Mutating a minibinder against a carboxymuconolactone decarboxylase family protein

The target is a bacterial carboxymuconolactone decarboxylase family protein.

Target sequence: MATTIPAHRLQLPEVAPRQYGAVARLSAANPLDPALGDLIDIRASQINGCAFCLDMHWKEAKERGETDERLYMIAAWREATCYDARERAAFALTEAVTLIADGGVPDDVWAQVEDEFDPEEIGALLFGIATINVYNRLNVAVQTEPGHYVPGMFA

Starting binder sequence: GKKYSYDFKELEEDDLAVLVKWLFERAMYILGNKKLQEKAIELAYKVRDGEVTALEAGKEFVRAIAEAAKNGEVDKKNAEEAIELILDVIENR

Computed backbone of the complex, before any changes:
Amino acid sequence: MATTIPAHRLQLPEVAPRQYGAVARLSAANPLDPALGDLIDIRASQINGCAFCLDMHWKEAKERGETDERLYMIAAWREATCYDARERAAFALTEAVTLIADGGVPDDVWAQVEDEFDPEEIGALLFGIATINVYNRLNVAVQTEPGHYVPGMFA
Amino acid sequence: GKKYSYDFKELEEDDLAVLVKWLFERAMYILGNKKLQEKAIELAYKVRDGEVTALEAGKEFVRAIAEAAKNGEVDKKNAEEAIELILDVIENR
Repeated sequence: MATTIPAHRLQLPEVAPRQYGAVARLSAANPLDPALGDLIDIRASQINGCAFCLDMHWKEAKERGETDERLYMIAAWREATCYDARERAAFALTEAVTLIADGGVPDDVWAQVEDEFDPEEIGALLFGIATINVYNRLNVAVQTEPGHYVPGMFA
Repeated sequence: GKKYSYDFKELEEDDLAVLVKWLFERAMYILGNKKLQEKAIELAYKVRDGEVTALEAGKEFVRAIAEAAKNGEVDKKNAEEAIELILDVIENR
């Protein structure tokens, strides 16, 4: 029932610090452009309904200089005109990988990604998308309380 | 006597650093104080940059919370709760 405020169920960093740390190290190893990473993280978090991750990455993107326009249009990126071809390809891949059970990554999405990114960049995109999906799943499952992130805390 | 299922004294520095930063976030929420938020972020960067260890940062933040409480800048009960949160982890290592 969505009629009550969710309560935080479990503090994963306290009960599984090595596993949580390993995900953090995986994230830190990614050479993905941080500005593009913000967009990917926000879009995946919207699709998965992770308020904690959405709050964090929206604030990080703003701290890094993203405009309000570019942020509030992410959910409608297909119609928006404020994203370049690389960003649009990254959004398409983010949606396909996040919704992987709906049909995998379509060949036309993959071709779009190959037109904009080299193999090393594609690897960074895939790992970035996979990593935010790990955080989304964990935080949604334990209902991590959103809204309190302070930019820079997890830089 | 903690109810944690994990023995923190076996944590490597990198895992401890992640845990301590998370504890700082929870402490900042309890305290609701901008000056202490800025201190926590400063310490988190020092840990990332290798200037201090996670344990050193935890101890320094506890001292900052205690001083703020002594100066009336935060609620004393909230300060005690935040300090206990951090000390329960770093003292049981």

All structures and binding effects described here are inferred by computation, and none is an experimental observation.

Round 1. The starting binder is our first reference, the design to beat. We begin with L to V at position 11, a loop residue that rests against target P17. The predicted effect on binding is strongly detrimental. The variant cannot be placed reliably on the target, so its contacts are unknown, but valine may be too short to reach the proline ring.

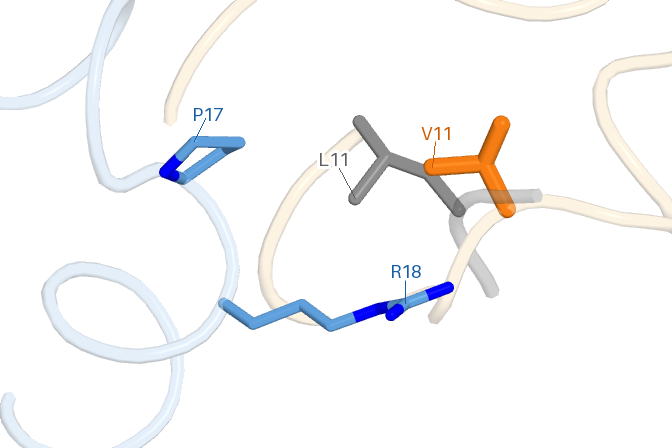
L to V at position 11, overlaid on the reference pose near target P17 and R18, with the old side chain gray, the new one orange and target residues blue. In every panel, a dashed line is a polar contact in that particular model; the text counts only contacts that most of the models share.

Round 2. Two mutations come together: Y to H at position 4 and L to Q at position 19. Binder Y4, in a loop, lies against target E14, while L19 in helix 1 touches target P13 and E14. In this variant, the modelled interaction is greatly weakened. No dependable pose emerges. Both replacements are more polar and may pack less well, but we cannot divide the blame.

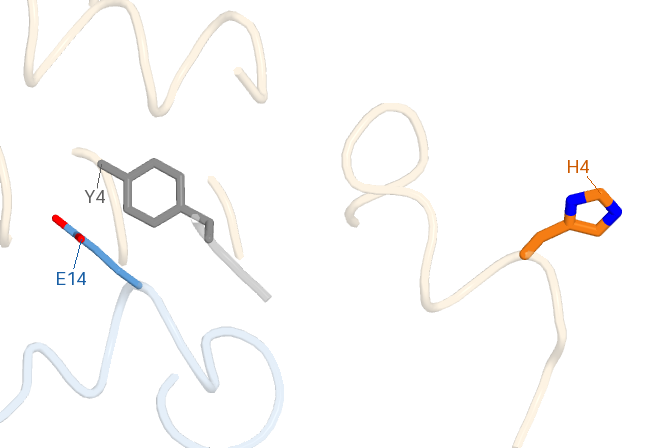
Y to H at position 4, overlaid on the reference pose beside target E14.

Round 3. Next is E to V at position 25, where the helix 1 glutamate leans on target F154. The mutant shows sharply diminished predicted binding. Its placement is uncertain. Valine is short and, being beta-branched, a poor helix former, so lost reach or a less stable helix could be responsible.

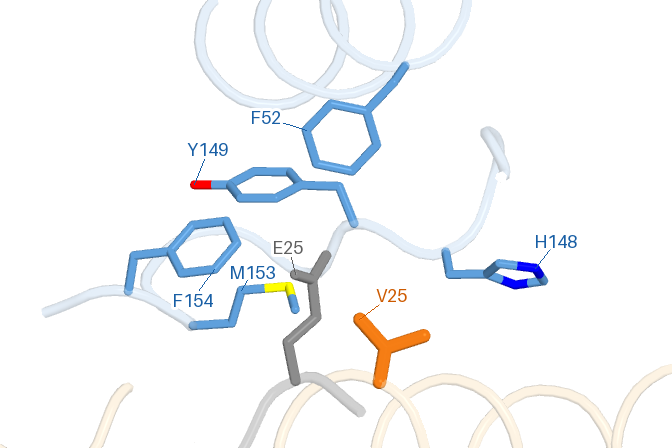
E to V at position 25, with target F52, H148, Y149, M153 and F154.

Round 4. We pair Y to N at position 6 with A to I at position 40. The binder's loop residue Y6 lies against target P17 and R18 and hydrogen bonds to the latter; A40 in helix 2 only grazes target M153. Were the binder to take on both, the expected result would be a large loss of binding. No clear binding arrangement is found. Removing the ring, crowding position 40, or both might explain this.

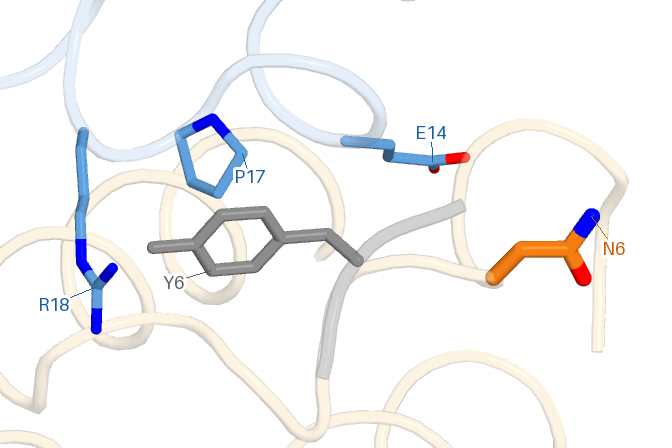
Y to N at position 6, overlaid on the reference pose near target E14, P17 and R18.

Round 5. Consider R to N at position 26. This helix 1 arginine contacts target Q11 and forms a salt bridge with target E14. The computed effect on binding is severely detrimental. The new contacts cannot be read, but asparagine has neither the charge nor the length of arginine, and both plausibly matter.

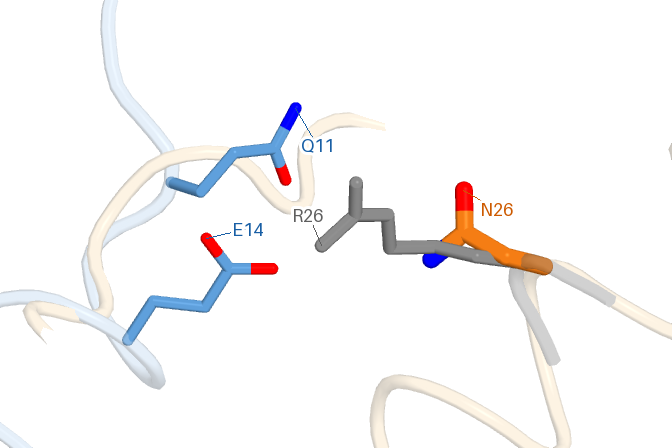
R to N at position 26, overlaid on the reference pose near target Q11 and E14.

Round 6. We return to the loop tyrosine that rests on target E14, with Y to R at position 4. In this variant, the predicted interaction is weakened. Arginine could in principle pair with the glutamate, but there is no trustworthy pose to show it doing so. The tyrosine's flat ring may be worth more here than a complementary charge.

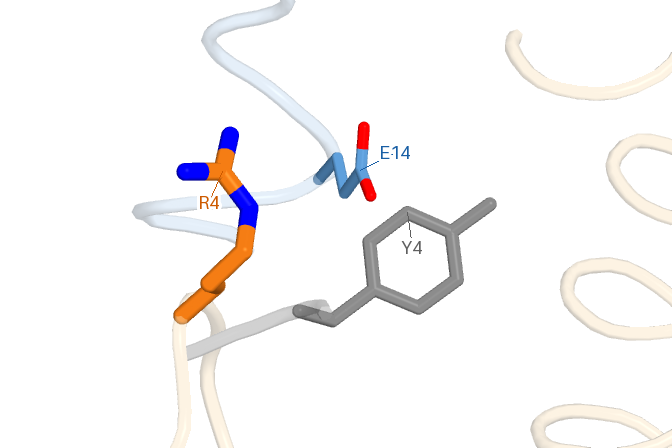
Y to R at position 4, with target E14.

Round 7. The mutation is Y to E at position 29, in helix 1. The tyrosine hydrogen bonds to target E145 and sits against target H148. For this mutant, modelled binding is greatly diminished. The complex is poorly defined, though repulsion between the new carboxylate and target E145 is a reasonable guess.

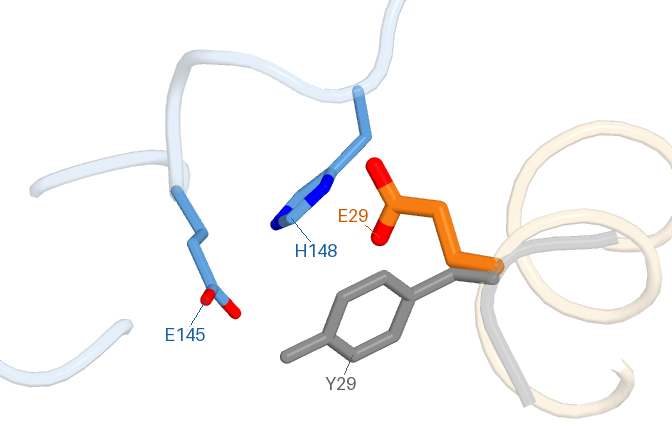
Y to E at position 29, overlaid on the reference pose near target E145 and H148.

Round 8. Now take L to V at position 23, a helix 1 residue that just brushes target E14. Were the binder to adopt it, we would expect a large loss of binding. No reliable pose results, and so faint a contact does not explain the loss; valine may disturb the binder's own helix or core. The starting design remains the reference.

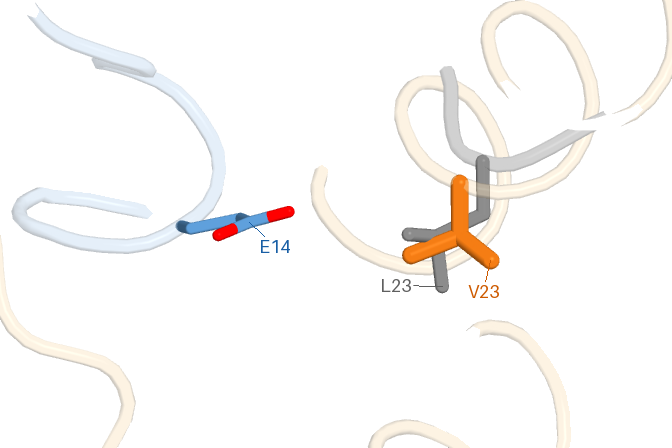
L to V at position 23, overlaid on the reference pose beside target E14.

Round 9. We try E to Y at position 25, again replacing the glutamate that touches target F154. The predicted effect on binding is strongly favorable, and this variant becomes the reference. The tyrosine nestles against target F52, H148, M153 and F154, a largely aromatic and nonpolar patch that probably suits a broad ring better than glutamate or the small valine. Elsewhere, binder Y6 gains packing against target E14 and a hydrogen bond to its backbone, and binder K21 gains a hydrogen bond to the backbone of target A155.

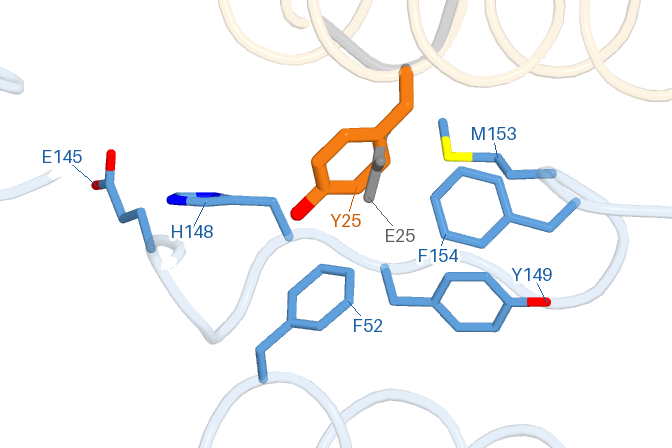
E to Y at position 25, with target F52, E145, H148, Y149, M153 and F154.

Round 10. Next comes M to W at position 28, where the helix 1 methionine meets target M153. In this variant, the computed interaction is much weaker. The binder has no well-defined position on the target. A bulky, rigid indole may not fit where a flexible methionine does.

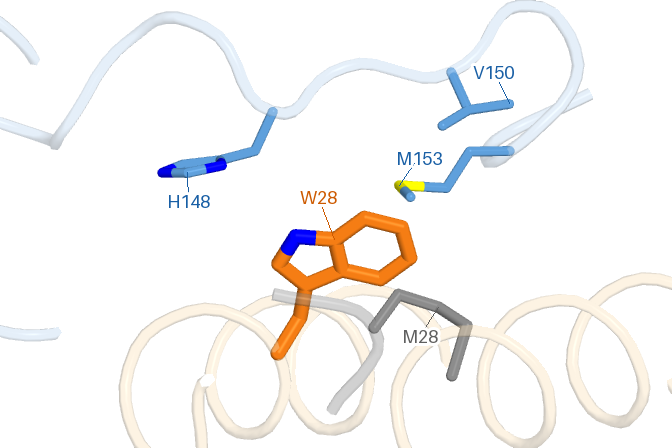
M to W at position 28, with target H148, V150 and M153.

Round 11. We combine Y to H at position 6 with D to W at position 15. Binder Y6 now touches target E14 and P17 and hydrogen bonds to the E14 backbone, while D15 in helix 1 forms a salt bridge with target R25. The double mutant has severely diminished predicted binding. Its pose is unresolved. Tryptophan cannot keep the salt bridge and histidine has less reach than tyrosine, so either or both may be at fault.

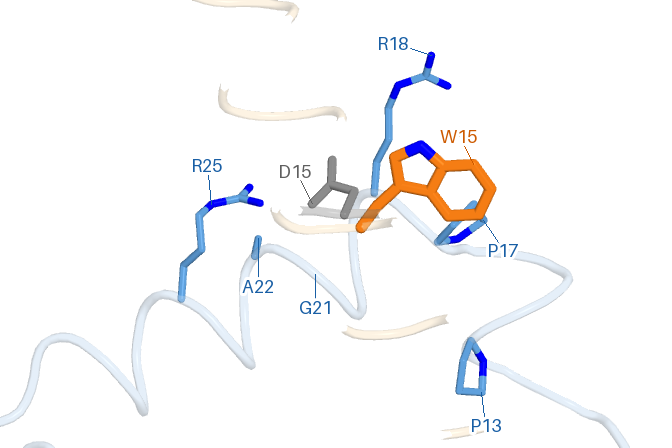
D to W at position 15, overlaid on the reference pose near target P13, P17, R18, G21, A22 and R25.

Round 12. Here M to T at position 28 accompanies A to S at position 44. Binder M28 rests on target M153, and A44 in helix 2 makes only glancing contact with target G152, M153 and A155. Taking on both would be expected to improve binding, and the pair joins Y25 in the reference. T28 keeps the contact with target M153, while S44 adds a hydrogen bond to that residue's backbone. A small hydroxyl seems well suited to this stretch of target loop, though neither mutation is tested alone.

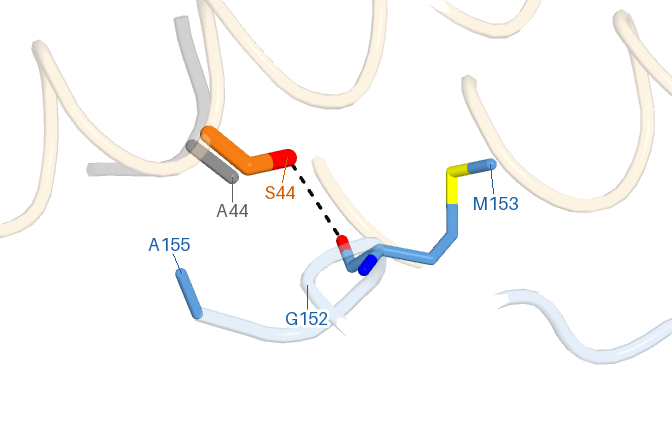
A to S at position 44, with target G152, M153 and A155.

Round 13. The mutation is R to L at position 26, where arginine lies along target Q11 and E14 and pairs with the glutamate's charge. The modelled effect on binding is detrimental. Leucine touches target P6 and Q11 but cannot form the salt bridge. Binder W22 loses its contact with target H8, and both W22 and binder Y6 lose hydrogen bonds to target E14. Y6 bonds to target R18 instead, and binder Y29 and I30 reach target P6 and I5, respectively. These gains apparently do not repay the losses around target E14.

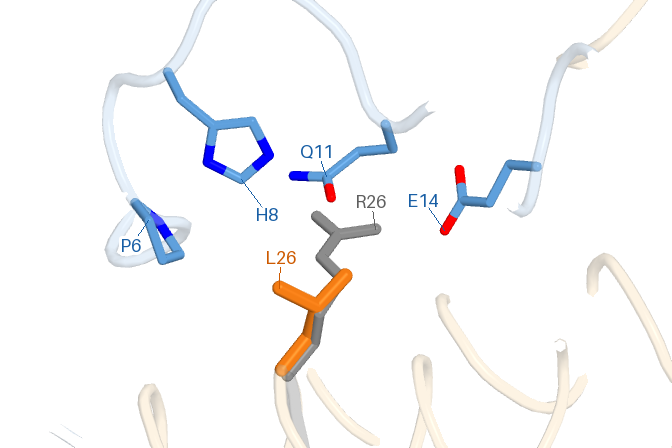
R to L at position 26, with target P6, H8, Q11 and E14.

Round 14. We make F to L at position 24 together with R to I at position 48. Binder F24 in helix 1 skims target M153, and R48 in helix 2 rests against target A155. In this variant, the predicted interaction is weakened. I48 still meets target A155, but L24 has no consistent target contact. Binder V18, K21 and I41 also lose their packing against target Y20, A155 and V150, respectively. This suggests a shift in how the helices sit, which either mutation could cause.

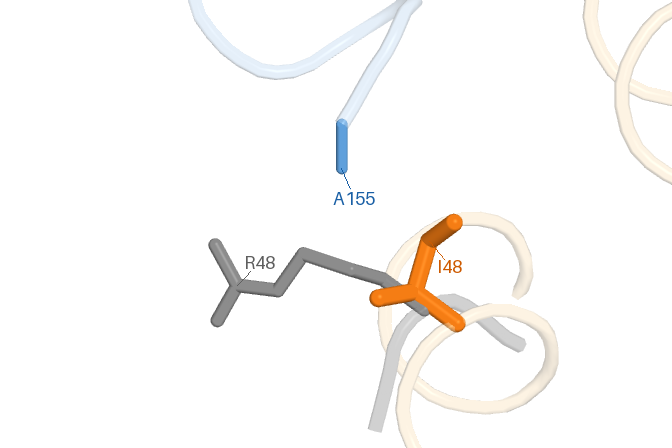
R to I at position 48, with target A155.

Round 15. Consider Y to I at position 29. The tyrosine touches target E145 and H148 and hydrogen bonds to the former. The mutant shows enhanced computed binding and becomes the reference. Isoleucine retains only the contact with target H148, so the contacts alone do not explain the gain. Read alongside the glutamate of round 7, the result suggests that the hydrogen bond is dispensable and that this site prefers nonpolar packing to negative charge.

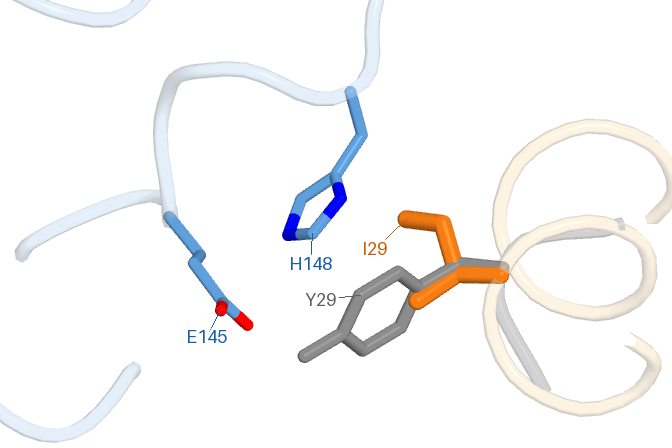
Y to I at position 29, with target E145 and H148.

Round 16. We try Y to K at position 45, where the helix 2 tyrosine covers target G152 and A155. Were the binder to take this on, we would expect essentially no change in binding, so the reference stands. Lysine only brushes the same residues, while binder E10 gains a backbone hydrogen bond to target R18. The ring may contribute little, or the new bond may offset its loss.

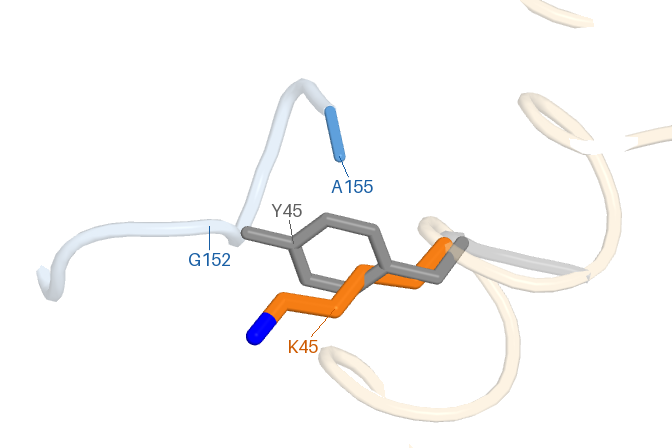
Y to K at position 45, with target G152 and A155.

The best design overall carries E to Y at position 25, M to T at position 28, Y to I at position 29 and A to S at position 44. It is predicted to bind far better than the start, with a confidently modelled interface.

Final binder sequence: GKKYSYDFKELEEDDLAVLVKWLFYRATIILGNKKLQEKAIELSYKVRDGEVTALEAGKEFVRAIAEAAKNGEVDKKNAEEAIELILDVIENR

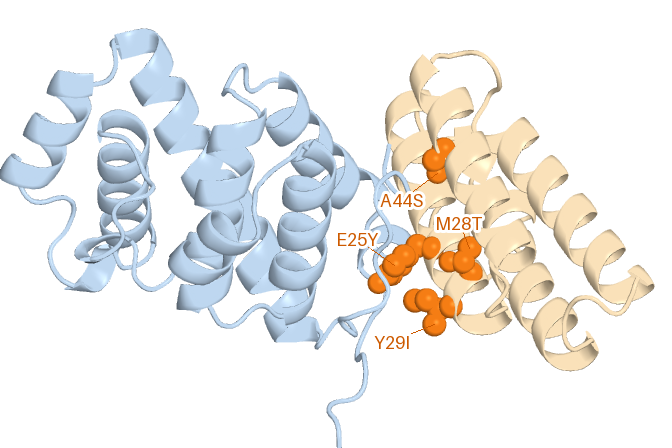
The whole final complex, with the target pale blue, the binder pale orange and the side chains that differ from the start as orange spheres.

What does this target want from a binder? Most clearly, the predictions favor a large aromatic side chain, here tyrosine, at binder position 25, facing target F52, H148, M153 and F154. Nearby they favor a compact nonpolar residue at 29 and, taken as a pair, the small hydroxyl-bearing T28 and S44 beside target M153.

They also favor keeping the network around target E14: a long, positive side chain at binder position 26, hydrogen-bonding aromatics at 4, 6 and 22, and leucines at 19 and 23. Binder L11 against target P17 and binder D15 opposite target R25 extend the interface. The case for positions 6, 15 and 19 rests on contacts and double mutants, and that for 22 on contacts alone.

The predictions argue against valine at binder positions 11, 23 and 25, arginine at 4, loss of the charge at 26, tryptophan at 28 and negative charge at 29. Position 45 appears more forgiving, accepting either tyrosine or lysine.